# Nanobody substitutions against a Flavobacteriaceae acyl carrier protein

Target, an acyl carrier protein from Flavobacteriaceae: MDYIKKTIKDFFYEFIEDIELGDEEDYFESGIVNSLFAMQLVLFIEKTFKLQLTGEDLDIKKMNTINAVVELVNKKLEKVGQE

Starting nanobody (VHH): QVQLVESGGGPVEAGGSLRLSCAASGRTDRIIALAWFRQAPGKEREFLSVLFLRFDLVSIADSVKGRFTMSRDPAKITVYLQMNGLKPEDTAVYYCAAKRSYRGYDLEDPRDYDDWGQGTQVTVSS

The two are predicted to dock like this:
């Protein structure tokens, strides 16, 4: 498991006990995650990966699974590297 | 430094409504989030709501959802807590808090907030 994915999963498991969350499971539809968690996830990503997220990045389809969040972070890091 | 001043508290009868205000001043350009907490005698500070300023997103604690709402003045750094259907158990000192740092990301934890107002007393009579 790569560093980015492990780091994101570790954050999720601070909030969900005794529940296995699949990497492609939509956690908004399951009710495991709410709007407060989403705010906290944004802060965690920005601090941990030294990124700044925008309103366009907060699209539910881009942040509704662990793999989607990992992809978003990878894309943001790639863009920082090009500049 | 951010200075926070709460206002709008006072006595109210059960079933009544109050609107609290929190005016922020000083280095407000670095505020990440503004939150409302309350503390009843002998209890820990209880998270009520938070506004994530950059995205204008609000979250309300389940315990008060449907009765309390949080909003802001779009022209300045002032946030409000509208409290409806007040009950005697809502009696507490209500605090406004500002988060300016990324030292943590637990928005319900009072220790994650950098600046606090002195609070405003809300007393709900039965």
């Amino acid at each position: 498991m790569d560093y980015i994915k492990k780091t994101i999963k570790d954050f999720f498991y601070e909030f969900i006990e005794d529940i296995e969350l699949g990497d492609e499971e939509d956690y908004f539809e399951s009710g495991i995650v709410n709007s407060l968690f989403a705010m906290q996830l944004v802060l965690f990503i920005e601090k941990t990966f030294k990124l700044q997220l925008t309103g366009e990045d907060l699209d539910i389809k881009k942040m509704n699974t662990i793999n989607a969040v990992v992809e978003l972070v990878n894309k943001k890091l790639e863009k920082v590297g090009q500049e | 430094q951010v200075q926070l001043v709460e206002s709008g508290g006072g006595p109210v009868e059960a079933g009544g409504s109050l609107r609290l205000s929190c005016a922020a001043s000083g280095r407000t350009d670095r505020i990440i989030a503004l939150a409302w907490f309350r503390q009843a005698p002998g209890k820990e500070r209880e998270f009520l709501s938070v506004l994530f300023l950059r995205f204008d997103l609000v979250s309300i604690a389940d315990s008060v959802k449907g009765r309390f709402t949080m909003s802001r003045d779009p022209a300045k750094i002032t946030v409000y807590l509208q409290m409806n259907g007040l009950k005697p158990e809502d009696t507490a000192v209500y605090y406004c808090a500002a988060k300016r740092s990324y030292r943590g990301y637990d928005l319900e934890d009072p220790r994650d907030y950098d600046d606090w107002g002195q609070g405003t007393q809300v007393t709900v009579s039965s």

The site is a mostly helical surface where the target's hydrophobic Leu36, Met39, Val42 and Leu43 lie near its charged Glu46 and Lys47 and a loop containing Leu53. The starting binder meets it through CDR2 (Phe52, Arg54, Phe55, Ser59) and CDR3 (Tyr102, Arg103, Tyr105, Leu107, Glu108). Numbering is sequential along each chain, not an antibody scheme.

All structures and binding outcomes here are model predictions, and experiments might show something different. Every mutant is built on, and compared with, the current lead, initially the starting design.

## 1. Phe55Glu

Phe55Glu in CDR2 ranks lower than the starting design. The phenylalanine rests against target Leu53, Thr54, Gly55 and Leu58. With glutamate the binder docks differently, placing residue 55 by target Ile4 and the like-charged Asp2, with a hydrogen bond to the Tyr3 backbone. The ring may help hold the original pose.

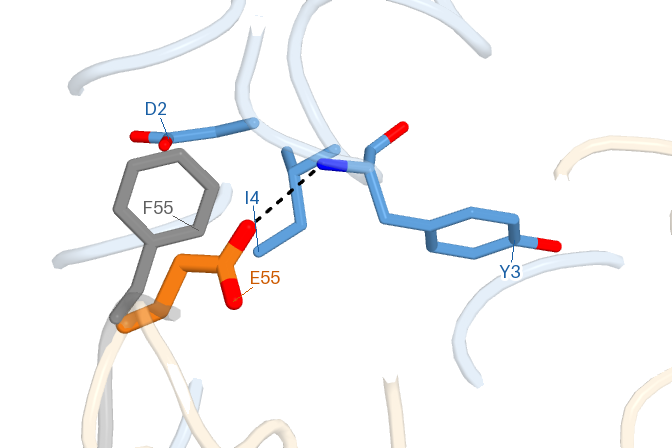
Phe55Glu near target Asp2, Tyr3 and Ile4, with the old binder laid onto the new pose (old side chain gray, new orange, target residues blue). Each close-up shows one of several predicted models, with close polar atoms joined by dashes; the text follows the consensus of the predictions, so the two can differ.

## 2. Phe52Glu and Val58Phe

This CDR2 pair ranks far lower, and the binder cannot be placed reliably. Phe52 had covered target Met39, Val42 and Leu43, while Val58 only grazed Ser35 and Met39. Burying a charge on that hydrophobic patch is a plausible cause, though the bulkier residue 58 could contribute.

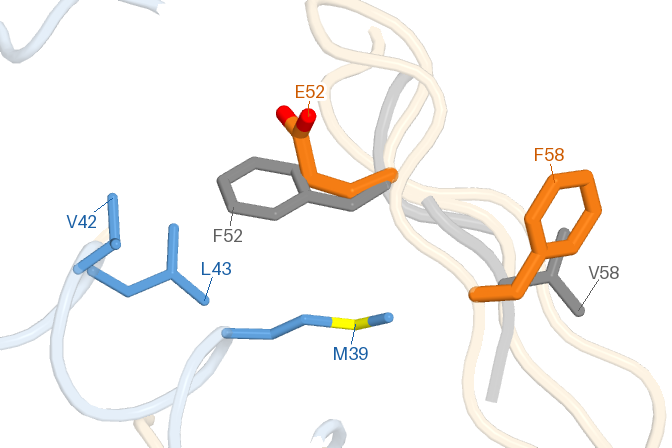
Phe52Glu and Val58Phe laid onto the earlier pose, beside target Met39, Val42 and Leu43.

## 3. Phe52Leu

Phe52Leu ranks higher and becomes the current lead. Leucine keeps target Met39 and Leu43 but gives up Val42. Binder Ile32 now reaches Leu43, although Tyr102 loses its hydrogen bond to target Glu46. A smaller hydrophobic side chain may let the neighboring loops settle more comfortably against the helix.

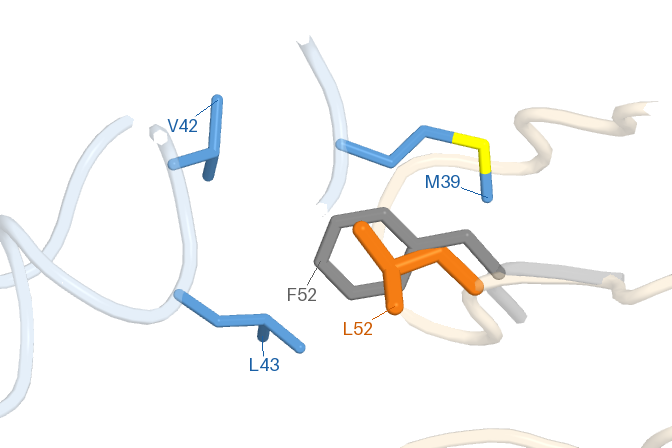
Phe52Leu with target Met39, Val42 and Leu43.

## 4. Phe55Glu and Leu57Met

Together these CDR2 substitutions rank lower. In the current lead, Phe55 spans target Val42, Glu46, Leu53, Thr54 and Leu58; glutamate keeps Val42 and Leu58 and brings its charge near Glu46. Met57 meets target Met39 and Leu58 more fully than leucine did, but binder Ile32 leaves target Leu43 and Leu107 loses its backbone hydrogen bond to target Gln40. Neither substitution can be blamed individually.

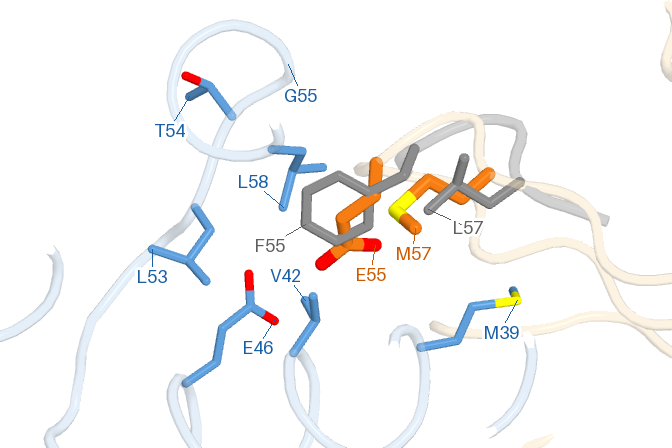
Phe55Glu and Leu57Met with target Met39, Val42, Glu46, Leu58 and the Leu53–Gly55 stretch.

## 5. Phe55Trp and Tyr105Trp

The double tryptophan mutant ranks about level with the current lead and is not kept. Trp55 trades target Thr54 for Leu43 and hydrogen-bonds to the Leu53 backbone. In CDR3, Trp105 meets the same target residues as tyrosine: Phe11, Leu43, Phe44 and Lys47. The larger rings fit, with no net predicted benefit.

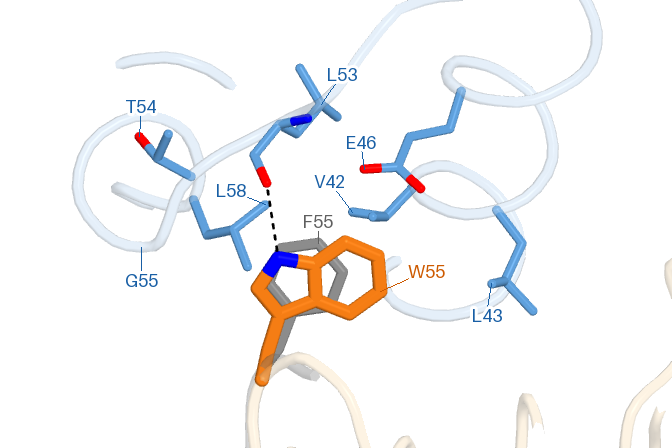
Phe55Trp with target Val42, Leu43, Glu46, Leu53 and Leu58.

## 6. Ile32Phe

A single CDR1 substitution, Ile32Phe, ranks far lower. Isoleucine touches target Leu43, whereas phenylalanine finds no lasting partner. Binder Tyr102 regains its hydrogen bond to target Glu46, without rescuing the mutant. The ring probably suits this space less well than a compact, branched side chain.

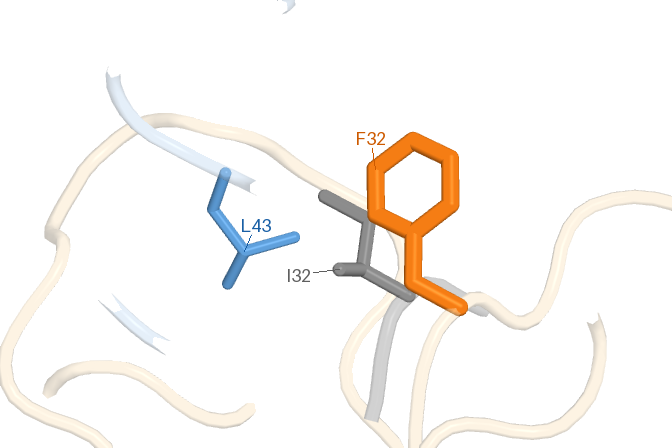
Ile32Phe with target Leu43.

## 7. Leu52Tyr and Arg54Gln

With both CDR2 changes the design ranks far lower and has no dependable pose. Tyrosine puts a larger, more polar group where leucine met target Met39 and Leu43. Glutamine cannot reproduce the salt bridge to target Glu46 made by Arg54, which also hydrogen-bonded to the target's Leu53 backbone. Either change could be responsible.

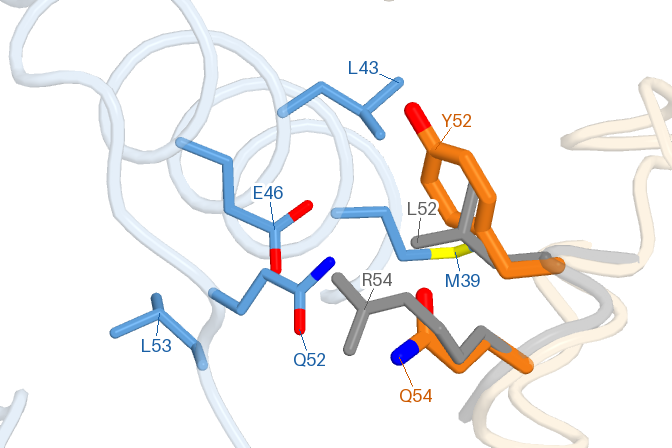
Leu52Tyr and Arg54Gln laid onto the earlier pose, beside target Met39, Leu43, Glu46, Gln52 and Leu53.

## 8. Phe55Glu and Asp106Asn

This mutant ranks higher and takes over as the current lead. Glu55 gives up the ring's hydrophobic contacts and sits against the like-charged target Glu46, while CDR3 residue 106 only brushes target Gln40 before and after. Binder Arg54 gains target Gln52, and Tyr105 gains a backbone hydrogen bond to Gln40.

The contacts do not readily explain the improvement. Since Glu55 appears in lower-ranking mutants 1 and 4, removing the charge at 106 may matter on this acidic target, but that change is not tested alone.

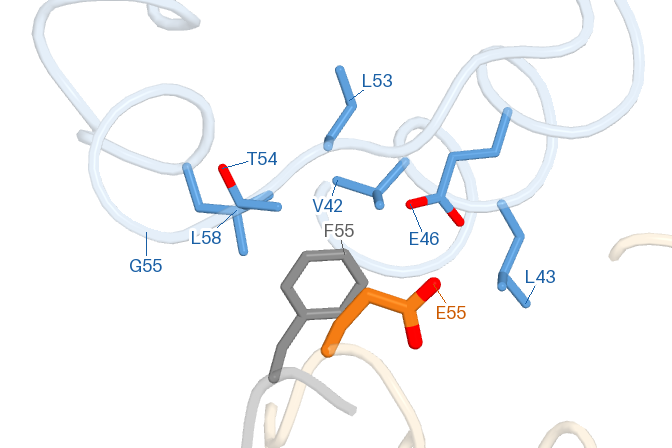
Phe55Glu with target Val42, Leu43, Glu46, Leu53 and Leu58.

## 9. Leu52Phe

Restoring phenylalanine with Leu52Phe ranks far lower, leaving the docking uncertain. Leucine had contacted target Met39 and Leu43. The starting design accommodates Phe52, so the ring's cost appears to depend on context and to grow once Glu55 and Asn106 are present.

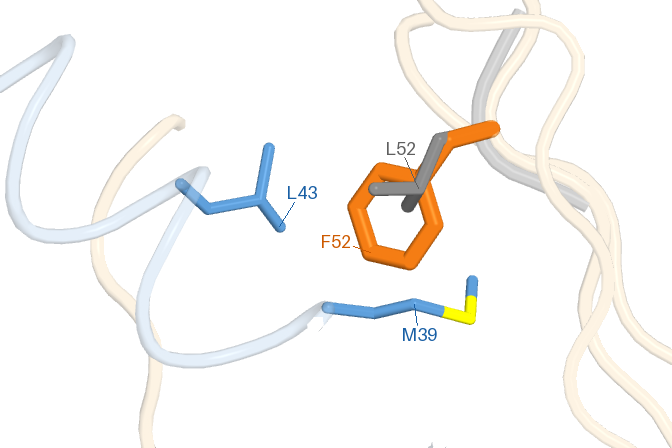
Leu52Phe laid onto the earlier pose, beside target Met39 and Leu43.

## 10. Leu52Phe and Tyr105Leu

Combining Leu52Phe with Tyr105Leu ranks far lower, with no trustworthy pose. The substitutions replace the leucine on target Met39 and Leu43 and the ring on Phe11, Leu43, Phe44 and Lys47. Leu52Phe alone has this effect, so little is learned about position 105.

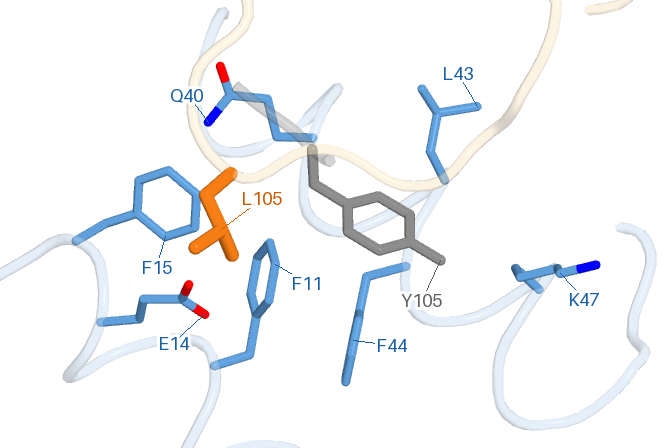
Tyr105Leu laid onto the earlier pose, with target residues including Phe11, Gln40, Leu43, Phe44 and Lys47.

## 11. Glu55Val and Leu107Met

These two substitutions rank far lower. Val55 leaves target Glu46 for Leu53, Thr54 and Leu58. In CDR3, Met107 keeps target Leu43 and adds Met39, but loses leucine's contacts with Leu36 and Gln40, including the backbone hydrogen bond. Binder Phe47 also loses target Leu36, and Tyr105 loses Phe11. New CDR2 contacts apparently cannot offset this loosening.

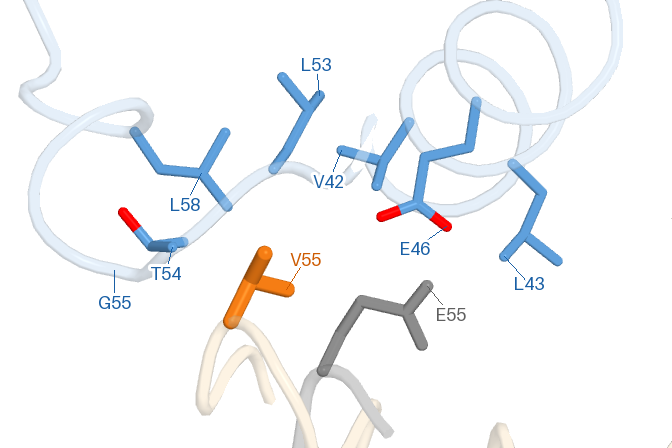
Glu55Val with target Val42, Glu46, Leu53, Thr54 and Leu58.

## 12. Leu57Arg and Ser59Ile

The design ranks far lower with this CDR2 pair, and no convincing pose emerges. Arginine introduces a charge where leucine lay against target Met39 and Leu58. Isoleucine adds bulk beside target Leu36 and Met39 and removes the hydroxyl of Ser59, a residue that hydrogen-bonded to target Ser35. Both are plausible liabilities.

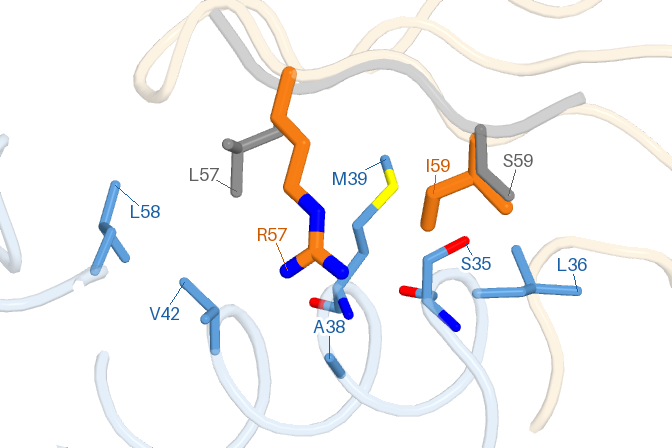
Ser59Ile and Leu57Arg laid onto the earlier pose, beside target Ser35, Leu36, Met39 and Leu58.

## 13. Leu52Phe and Asn106Gln

Paired with Asn106Gln, Leu52Phe ranks far lower, and the binder's placement is unresolved. Asn106 had only skimmed target Gln40. Lengthening it evidently does not compensate for replacing the leucine on target Met39 and Leu43.

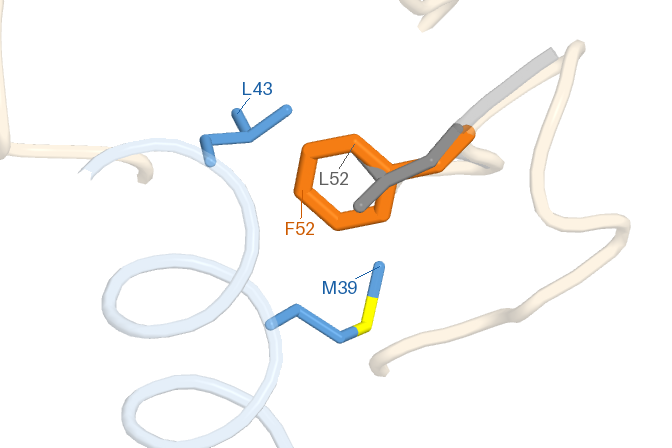
Leu52Phe laid onto the earlier pose, next to target Met39 and Leu43.

## 14. Ile32Val and Tyr105Leu

Shrinking both side chains ranks far lower. Val32 hardly reaches target Leu43. Leu105 retains target Leu43 and Phe44 but loses Phe11, Lys47 and the backbone hydrogen bond to Gln40. Binder Tyr102 picks up Leu43, yet thinner coverage overall is the likely cost, and it cannot be assigned to one position.

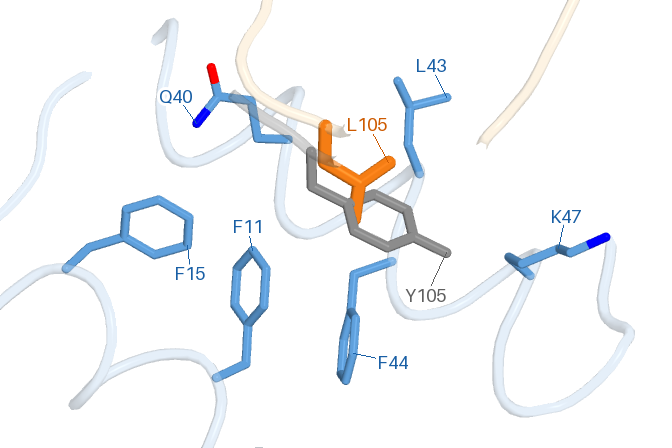
Tyr105Leu with target Phe11, Phe15, Gln40, Leu43, Phe44 and Lys47.

## 15. Glu55Arg and Tyr102Trp

This combination ranks far lower. Arg55 turns the like-charge pairing with target Glu46 into a salt bridge and touches Val42 and Leu58. Trp102 in CDR3 keeps target Lys47 and adds Leu43, while binder Arg54 loses target Gln52. These mostly attractive contacts leave the drop unexplained: an added salt bridge does not guarantee better predicted binding.

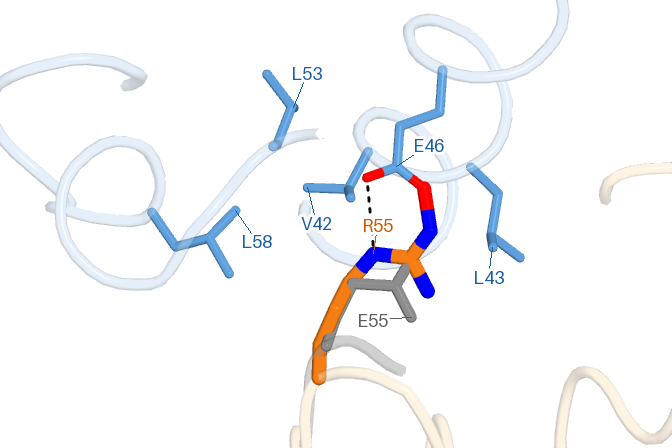
Glu55Arg with target Val42, Leu43, Glu46, Leu53 and Leu58.

## 16. Tyr105Trp and Asn106Asp

These adjacent CDR3 substitutions rank far lower. Trp105 preserves tyrosine's contacts with target Phe11, Leu43, Phe44 and Lys47, and residue 106 stays at the fringe of Gln40, so the contacts offer no explanation. Because Trp105 is tolerated in mutant 5, suspicion falls on the restored negative charge at 106, though the background differs.

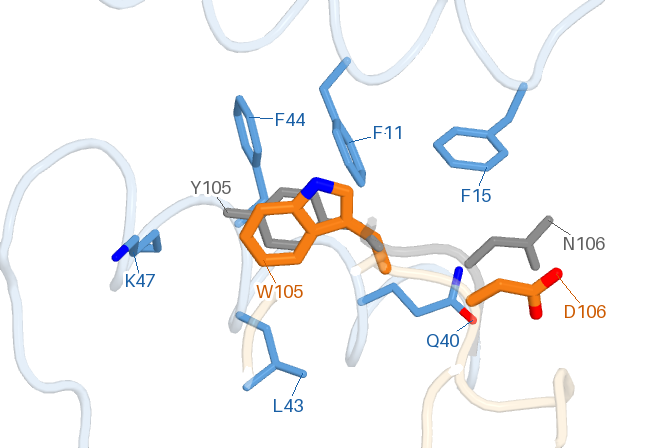
Tyr105Trp with target Phe11, Phe15, Gln40, Leu43, Phe44 and Lys47.

## 17. Asp56Gly and Ser101Asn

This mutant ranks higher, and both substitutions enter the current lead. Neither CDR2 residue 56 nor CDR3 residue 101 holds a persistent target contact before or after, and binder Tyr105 loses target Lys47. The gain is presumably indirect, perhaps through loop shape or reduced negative charge.

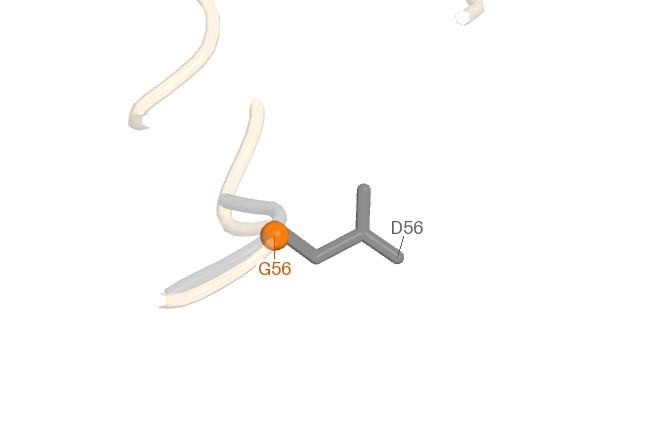
Asp56Gly, with no target residue close enough to be drawn.

## 18. Tyr102Phe and Leu107Thr

The CDR3 pair ranks far lower and yields no credible pose. Phe102 removes the hydroxyl from a ring that lay against target Lys47. Threonine is shorter and more polar than the leucine that spanned target Leu36, Gln40 and Leu43. That makes position 107 the likelier cause, although it is not isolated.

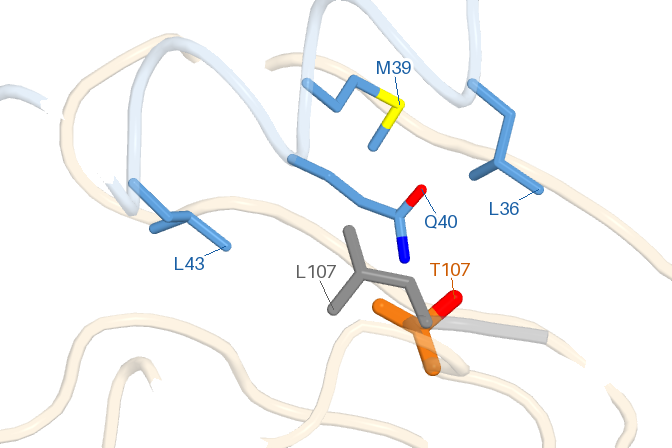
Leu107Thr laid onto the earlier pose, beside target Leu36, Met39, Gln40 and Leu43.

## What the predictions favor

The best design overall is mutant 17: QVQLVESGGGPVEAGGSLRLSCAASGRTDRIIALAWFRQAPGKEREFLSVLLLREGLVSIADSVKGRFTMSRDPAKITVYLQMNGLKPEDTAVYYCAAKRNYRGYNLEDPRDYDDWGQGTQVTVSS

It carries Phe52Leu, Phe55Glu, Asp56Gly, Ser101Asn and Asp106Asn, ranks far higher than the starting design, and has a confidently predicted interface.

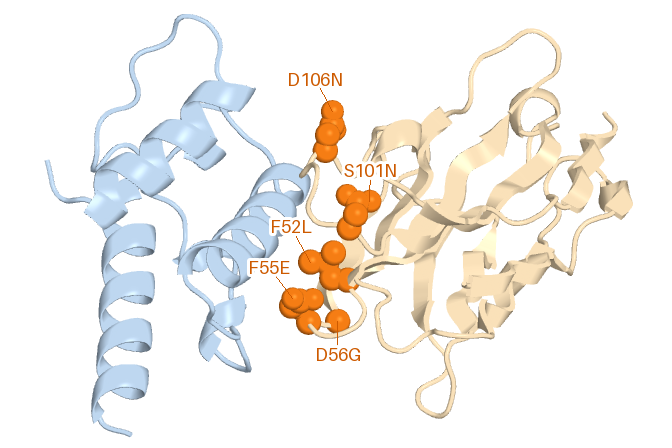
The final complex, target pale blue and binder pale orange, with side chains that differ from the start as orange spheres.

The predictions favor close-fitting hydrophobic coverage of the target's Leu36, Met39 and Leu43. Binder Leu52 and Ile32 have the clearest support, since phenylalanine alone at either position ranks lower. Evidence from paired substitutions also favors leucine at 57 and 107, a small serine at 59, and an aromatic ring at 105 against target Phe11, Leu43 and Phe44.

Around this core, binder Arg54 forms a salt bridge with target Glu46, Tyr102 rests on target Lys47, and the backbones of residues 105 and 107 hydrogen-bond to target Gln40. Uncharged residues at binder positions 56 and 106 accompany improvements, while position 55 depends on context and follows no simple charge rule. The changes to avoid are extra bulk at 32 or 52 and, more tentatively, charges on the hydrophobic patch or smaller side chains at 105 and 107.